Designing a minibinder against a Paenibacillus CdiI immunity protein

This site on a CdiI immunity protein domain-containing protein from Paenibacillus mixes an exposed strand edge, hydrophobic side chains and several glutamates. A binder has to satisfy backbone hydrogen bonds and cover nonpolar surface without stranding those charges away from water. All structures and changes in binding described here are predictions, not measurements.

Target sequence: MFREFSHEDRVIFEVKAEDYNYEQIIQAIDYICPDEYSEAEITSYYECLNFTKDQIEVNFSHVFGSPELYQFELFPYGSHSVENLSQLRVWLQVMEQYLKQLK

Starting binder, 71 residues: SRKIRFILPDDPEEAKQVIRDAFLRHIKGQKNKLAILKTTLNRFLAGTDDEEIKEIIREVYEELKAELEAQ

Co-folded model of the target and the binder:
């Protein structure tokens, strides 16, 4: 479901927006019970917000394009510990289980 | 309620197009477009205290609603 890839020092996880709508993705994030959300940002090119759980901050982006994508990445952008990346993978697996139940 | 920072160009027509495109991206490919449009309207309005931006959001919503109902 979420595809993982690296770009320079960044590890990004993504899914095509055609598979789920924005509200479903937000519900999946809510399902893992983050501690807080940042202010969202909307531009011509993307909509994004951050959430923080267990002192790990994650950027969630709805990237406009062909195809449109939902992306998750540890924040601040760049290199992160293996432990924090493993934690994000676990959260995304839980979110994937939630999203599959909606179908 | 989650706050939303709208990064809009100065030109009013371009600003309206950014908000219109944001609505369209949220309803693209959805079966229940009118319901998603309304949910998106409520989220955008709740996200900002800027009355000028709220007026654009409402205007775009009514235009898109009318377009969908005409299909």
């Amino acid at each position: 479901m979420f595809r993982e890839f690296s770009h320079e020092d960044r590890v990004i996880f993504e899914v095509k927006a055609e598979d789920y709508n924005y509200e479903q993705i937000i519900q999946a994030i809510d399902y893992i019970c983050p501690d807080e959300y940042s202010e969202a940002e909307i531009t011509s090119y993307y909509e994004c917000l951050n959430f923080t759980k267990d002192q790990i901050e994650v950027n969630f982006s709805h990237v406009f394009g062909s195809p449109e994508l939902y992306q998750f990445e540890l924040f601040p952008y760049g290199s992160h510990s293996v432990e924090n990346l493993s934690q994000l993978r676990v959260w995304l697996q839980v979110m994937e289980q939630y999203l599959k139940q909606l179908k | 309620s989650r706050k939303i920072r709208f990064i809009l160009p100065d030109d009013p027509e371009e600003a309206k197009q950014v908000i219109r495109d944001a609505f369209l991206r949220h309803i693209k490919g959805q079966k229940n477009k009118l319901a998603i449009l309304k949910t998106t309207l409520n989220r955008f309005l709740a996200g900002t205290d800027d009355e000028e931006i709220k007026e654009i959001i409402r205007e775009v919503y009514e235009e898109l609603k009318a377009e969908l109902e005409a299909q």

The starting design, our initial lead, pairs its strand with the backbone of target Ala40 and Ile42 and brings two helices alongside. Each mutant is built on the current lead and compared with it. Every change is to the binder.

The first mutant changes isoleucine 4 to glycine, phenylalanine 6 to valine and arginine 25 to lysine. Predicted binding is far weaker, with no reliable pose. In the lead, both strand residues touch target Ile42, so shrinking them probably removes hydrophobic cover.

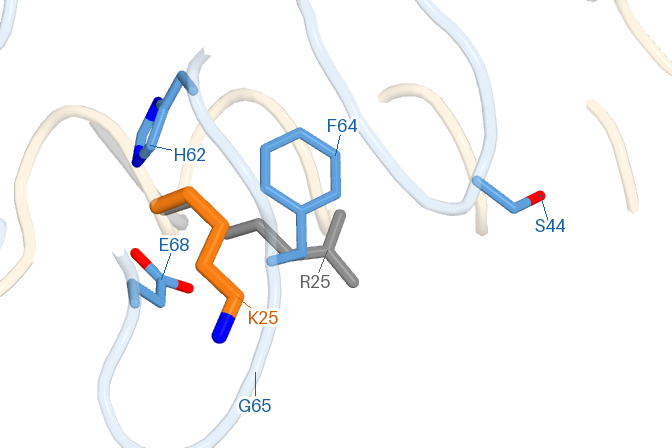
Arginine 25 to lysine, overlaid on the earlier pose near target His62, Phe64 and Glu68, with the old side chain gray, the new orange and target residues blue. In every panel, a dashed line is a polar contact in that particular model; the text goes by what most predictions agree on, which may be fewer bonds.

Changing arginine 2 to glutamine, isoleucine 4 to leucine and arginine 25 to lysine is predicted to be harmful. Binder Gln2, just before the strand, trades target Tyr37 for Ala40 and a hydrogen bond to the Ser38 backbone. Binder Leu4 loses target Ala40, and Lys25, in the first helix, loses target His62. These similar side chains seem to fit less completely.

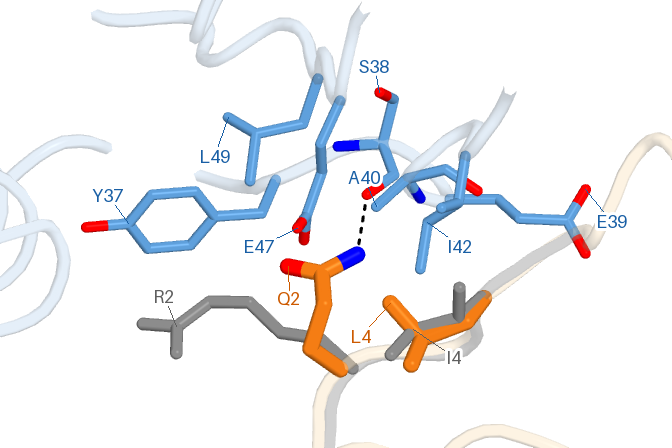
Arginine 2 to glutamine and isoleucine 4 to leucine, near target Tyr37, Ser38, Ala40 and Ile42.

With phenylalanine 6 to alanine, isoleucine 7 to histidine and isoleucine 36 to leucine, predicted affinity is far lower. No dependable complex forms in the model. The strand changes strip nonpolar bulk from beside target Ile42 and Thr43, a likelier cause than position 36, which had no steady contact.

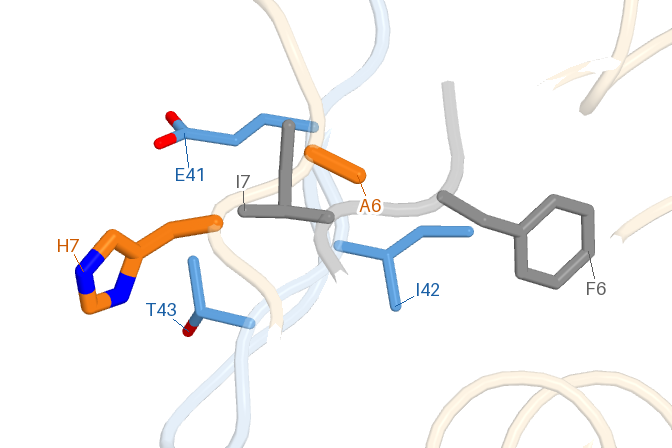
Isoleucine 7 to histidine and phenylalanine 6 to alanine, beside target Glu41, Ile42 and Thr43.

A mutant with lysine 3 to aspartate, arginine 25 to asparagine and histidine 26 to tyrosine is predicted to bind more weakly. Binder Asp3 keeps its backbone bond but puts an acid against target Glu39. Binder Asn25 bonds to the target Ser44 backbone while losing His62 and Glu68, and binder Tyr26 keeps the histidine's contacts and adds target Phe64. Replacing two positive charges on an acidic surface may outweigh these gains.

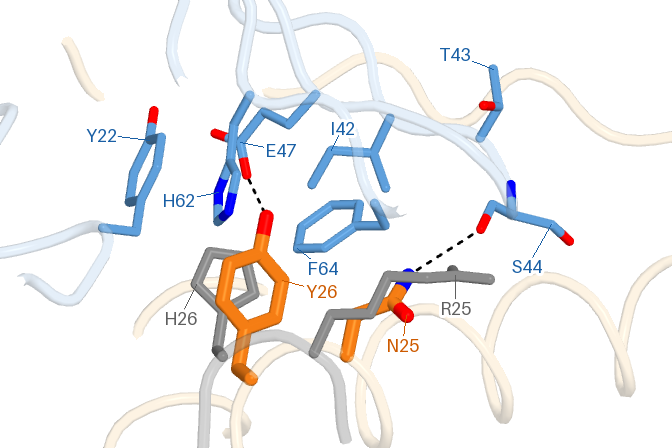
Histidine 26 to tyrosine and arginine 25 to asparagine, near target Tyr22, Ser44, Glu47 and Phe64.

Isoleucine 4 to tryptophan, arginine 5 to tyrosine and histidine 26 to isoleucine give a much weaker predicted binder. Its placement is uncertain. The new side chains cannot reproduce binder Arg5's salt bridge to target Glu41 or binder His26's hydrogen bond to target Glu47, and tryptophan may crowd the strand.

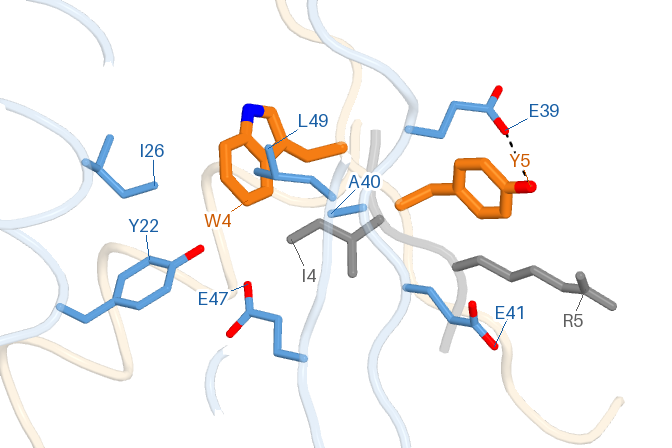
Arginine 5 to tyrosine and isoleucine 4 to tryptophan, near target Glu39, Ala40 and Glu41.

Changing isoleucine 4 to methionine, glutamine 30 to asparagine and arginine 43 to asparagine is predicted to be harmless, though no improvement. Flexible Met4 preserves the packing on target Ala40 and Ile42. Binder Asn30, in a loop, shifts from target Asn21 to Glu23, and position 43, in the second helix, loses its salt bridge to target Glu47. That bridge appears dispensable, although new contacts elsewhere may compensate.

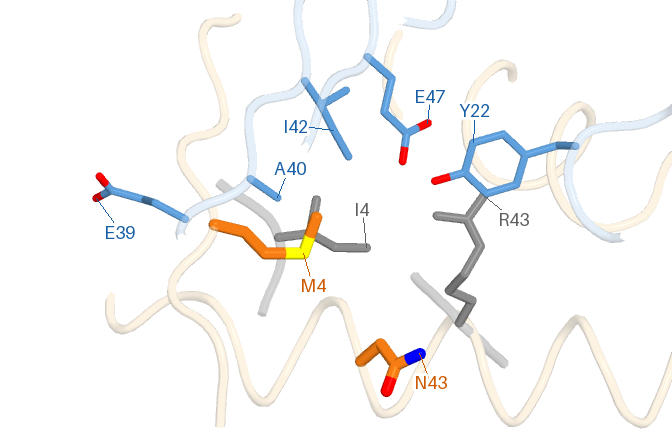
Isoleucine 4 to methionine and arginine 43 to asparagine, near target Ala40, Ile42 and Glu47.

For phenylalanine 6 to histidine, lysine 28 to glutamate and glutamine 30 to serine, predicted binding is much weaker. The model finds no trustworthy arrangement. Histidine offers target Ile42 a more polar ring, and the binder loop gains an acid near target Glu68; either could hurt.

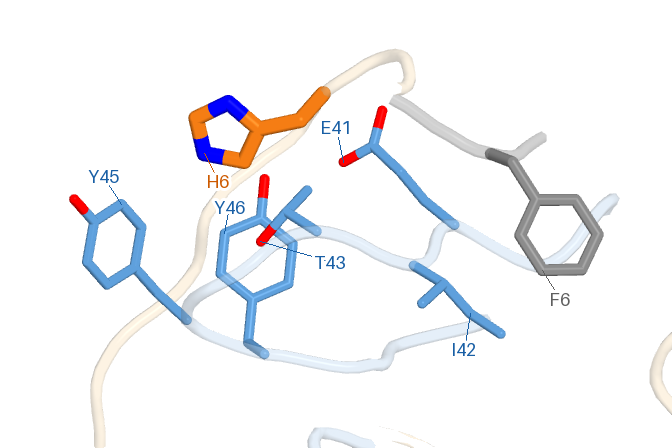
Phenylalanine 6 to histidine, overlaid on the earlier pose near target Ile42, Tyr45 and Tyr46.

Glutamine 30 to tyrosine, lysine 31 to proline and glutamate 52 to arginine are together predicted to be helpful. Binder Tyr30 lies against target Glu23, replacing glutamine's hydrogen bond to Asn21. Neither Pro31 in the loop nor Arg52 in the third helix holds a target contact. The first helix, however, gains contacts: binder Ala22 meets target Ile42, Arg25 forms a salt bridge with target Glu47, and His26 packs against that glutamate. A stiffer loop might help seat this helix. This mutant becomes the current lead.

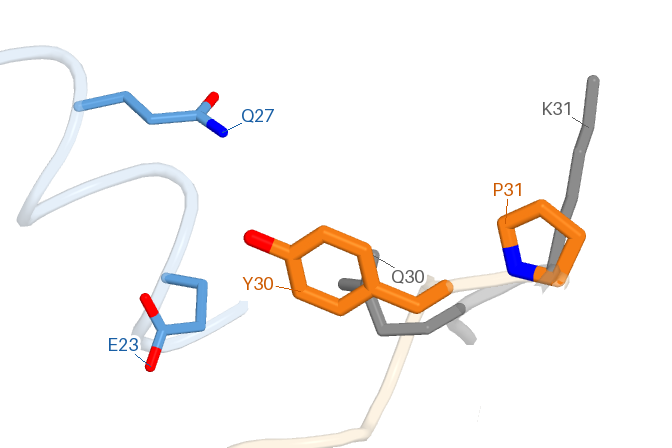
Glutamine 30 to tyrosine and lysine 31 to proline, near target Glu23 and Gln27, with the old binder overlaid on the new pose.

Arginine 2 to asparagine, phenylalanine 6 to leucine and arginine 25 to glutamine lower predicted affinity sharply. The pose becomes unreliable. Neutral glutamine cannot keep the new salt bridge to target Glu47, and leucine offers target Ile42 less surface than the ring did.

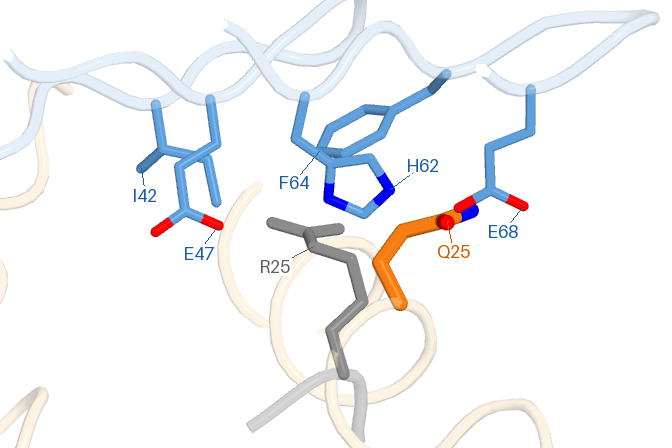
Arginine 25 to glutamine, near target Glu47, His62 and Phe64.

The combination of arginine 2 to glutamate, histidine 26 to phenylalanine and phenylalanine 44 to leucine is predicted to be very harmful. No convincing pose emerges. Phenylalanine cannot make binder His26's hydrogen bonds to target Glu23 and Glu47, while Leu44, in the second helix, removes a ring from beside target Ile42. The added acid may also be repelled.

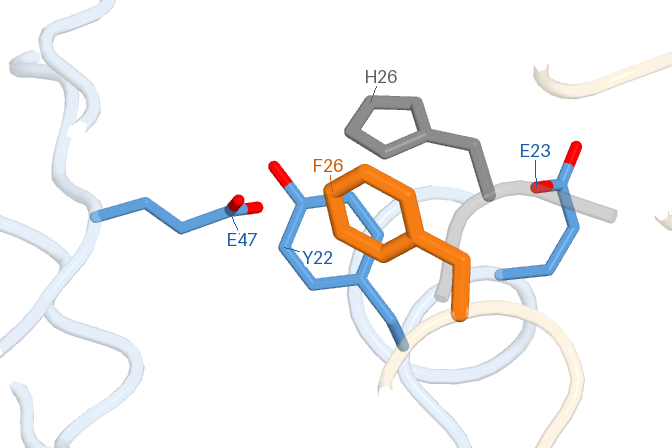
Histidine 26 to phenylalanine, near target Tyr22, Glu23 and Glu47.

With lysine 3 to valine, valine 18 to leucine and alanine 22 to phenylalanine, the design is expected to be a far weaker binder. Binder Val3 keeps its backbone bond. In the first helix, Leu18 loses target Thr43, while Phe22 reaches beyond target Ile42 to Thr43 and Phe64. Binder Arg25 loses its bridge to target Glu47 and His26 its packing there, suggesting that the extra bulk displaces the helix.

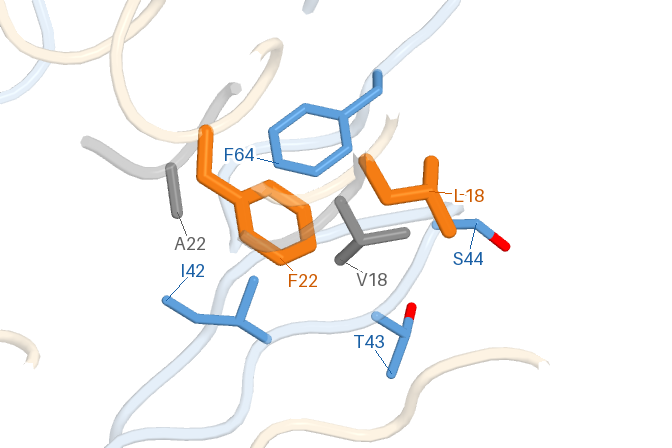
Alanine 22 to phenylalanine and valine 18 to leucine, near target Ile42, Thr43, Ser44 and Phe64.

Predicted binding is far weaker with arginine 2 to serine, arginine 5 to glutamine and phenylalanine 6 to methionine. The binder has no well-defined position. Likely costs are the charge that paired with target Glu41 and the flat ring against target Ile42, which methionine may imitate poorly.

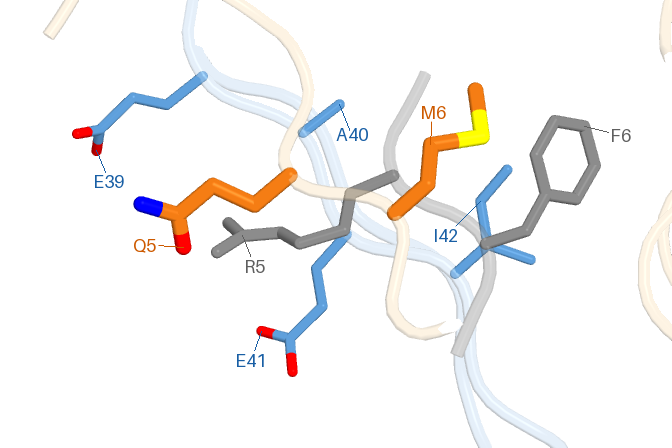
Arginine 5 to glutamine and phenylalanine 6 to methionine, beside target Glu41 and Ile42.

Tyrosine 30 to glutamine, threonine 39 to isoleucine and arginine 52 to glutamate leave predicted affinity about level, and the current lead stays. Binder Gln30 only grazes target Glu23, His26 loses its packing on target Glu47, and positions 39 and 52 make no steady contact. Undoing two of the three earlier changes costs little, which points to binder Pro31, although Ile39 prevents a clean test.

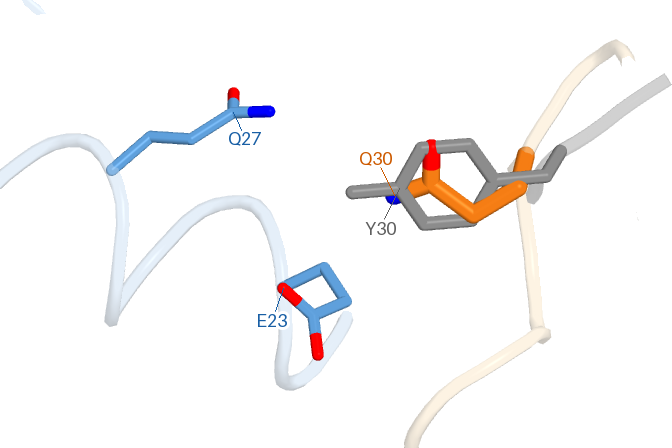
Tyrosine 30 to glutamine, near target Glu23 and Gln27.

A mutant carrying arginine 2 to serine, arginine 5 to glutamate and isoleucine 7 to valine is predicted to bind more weakly. The strand pairing survives, and binder Val7 retains the isoleucine's contacts. Binder Ser2 loses touch with target Ser38, and Glu5 turns the salt bridge with target Glu41 into a meeting of like charges, the most plausible penalty.

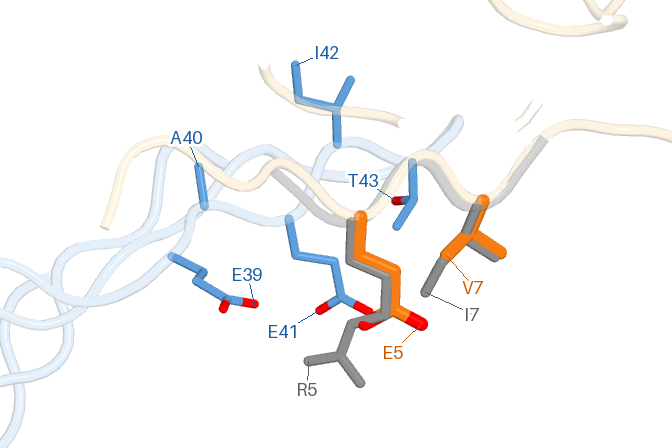
Arginine 5 to glutamate and isoleucine 7 to valine, near target Glu39, Glu41 and Thr43.

Alanine 22 to isoleucine, glycine 29 to glutamine and arginine 43 to lysine are predicted to be strongly harmful. Binder Ile22 still meets target Ile42, Gln29 brushes the region around target Asn21, and Lys43 gains a salt bridge to target Glu23. Yet binder Arg25 again loses target Glu47. Crowding at position 22 could explain this, as could the loss of a flexible loop glycine.

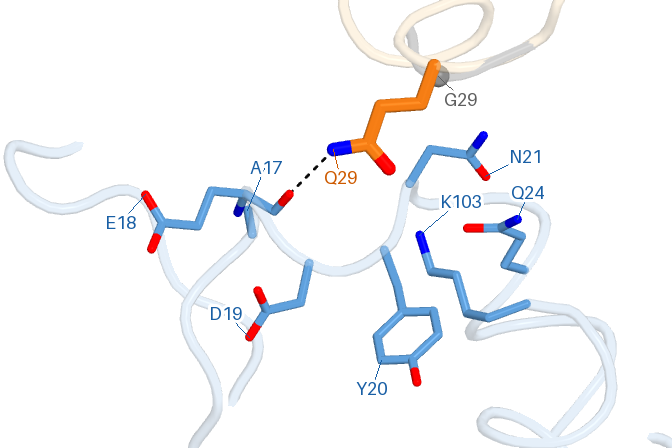
Glycine 29 to glutamine, near target Ala17, Glu18, Tyr20 and Asn21, with the old binder overlaid on the new pose.

With lysine 3 to glutamine, phenylalanine 6 to serine and valine 18 to tyrosine, predicted affinity is much lower. No credible pose remains. Serine probably leaves target Ile42 poorly covered, and tyrosine may not fit where valine met target Thr43 and Ser44.

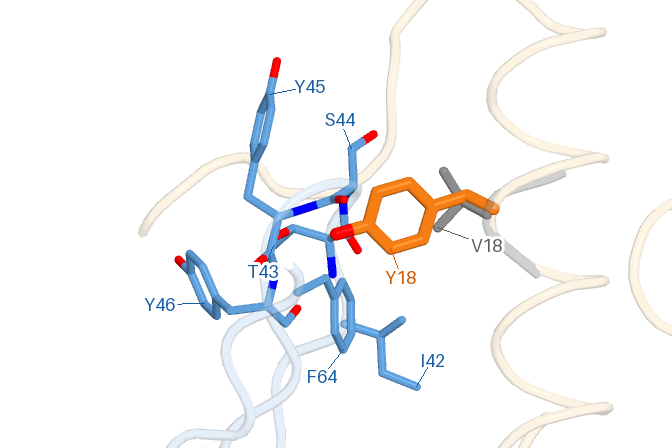
Valine 18 to tyrosine, overlaid on the earlier pose near target Thr43, Ser44 and Phe64.

Changing arginine 5 to phenylalanine, phenylalanine 6 to leucine and arginine 43 to tyrosine gives far weaker predicted binding. The docking is again uncertain. A ring at position 5 cannot pair with the charge of target Glu41, and it is unlikely to replace the one at position 6, since neighboring strand side chains point opposite ways.

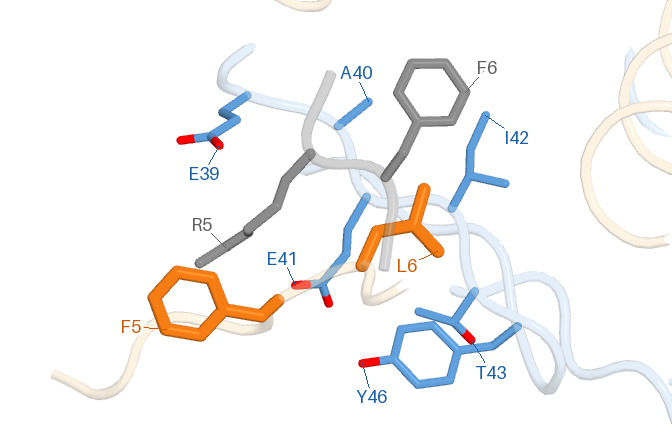
Arginine 5 to phenylalanine and phenylalanine 6 to leucine, overlaid on the earlier pose near target Glu41 and Ile42.

A mutant with asparagine 32 to aspartate, isoleucine 36 to histidine and isoleucine 57 to leucine is predicted to bind more tightly. None of these binder positions had a steady contact, and now only His36, in the second helix, grazes target Glu23. Asp32 in the loop and Leu57 in the third helix might act through the fold, but the contacts do not explain the gain. This becomes the current lead.

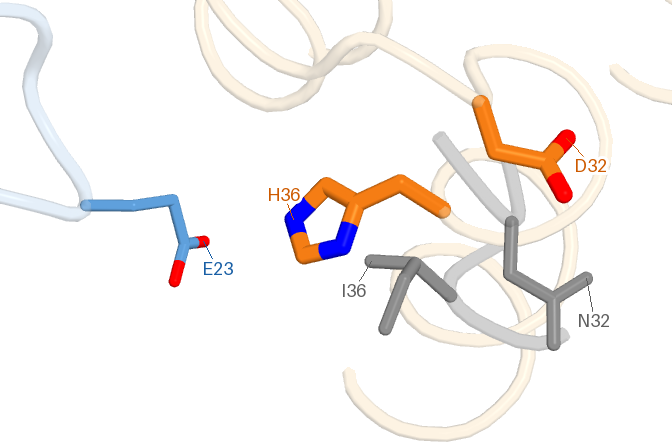
Isoleucine 36 to histidine and asparagine 32 to aspartate, with target Glu23.

Arginine 2 to lysine, alanine 22 to isoleucine and lysine 28 to arginine yield what is expected to be a much weaker binder. Binder Lys2 keeps target Tyr37 but loses Leu49, and Arg28 trades target Asn21 for a salt bridge with Glu68. Binder Ile22 still touches target Ile42, while Arg25 loses target Glu47 and His62. That bridge breaks in every mutant that enlarges position 22, which suggests that space there is tight.

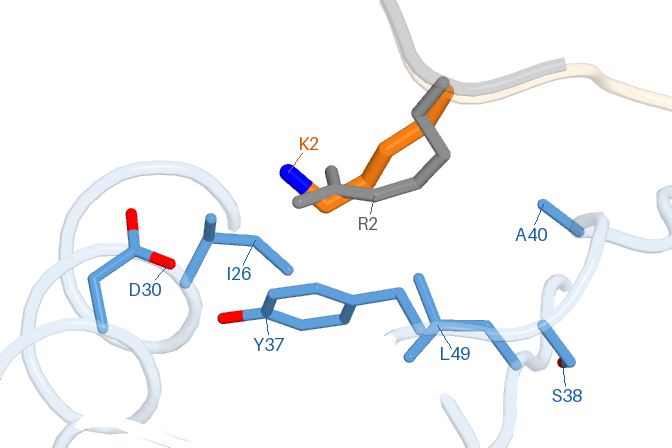
Arginine 2 to lysine, near target Tyr37 and Leu49.

The best design carries Tyr30, Pro31, Asp32, His36, Arg52 and Leu57. Its predicted binding is far stronger than that of the starting binder, and its interface is confidently modelled.

Best design: SRKIRFILPDDPEEAKQVIRDAFLRHIKGYPDKLAHLKTTLNRFLAGTDDERIKEILREVYEELKAELEAQ

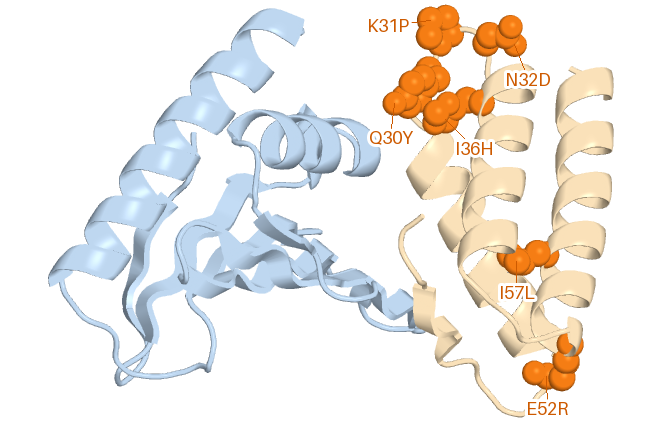
The final complex, with the target pale blue, the binder pale orange and side chains that differ from the start as orange spheres.

The predictions favor a binder strand paired with target Ala40 and Ile42, with nonpolar side chains gathered around Ile42: isoleucine or methionine at binder position 4, phenylalanine at 6 and 44, and a small alanine at 22. Every mutant replacing binder Phe6 loses a reliable pose, although no change is ever tested alone.

Around that center, the models prefer binder Arg5 facing target Glu39 and Glu41, Arg25 spanning target Glu47, His62 and Phe64, and His26 hydrogen bonding to target Glu23 and Glu47. Both predicted gains come from changes in and beyond the loop after the first helix, where binder Pro31 is worth keeping and position 30 is more tolerant. The predictions argue against acids on the binder strand, extra bulk at positions 18 and 22, and new peripheral salt bridges gained at the expense of the one between binder Arg25 and target Glu47.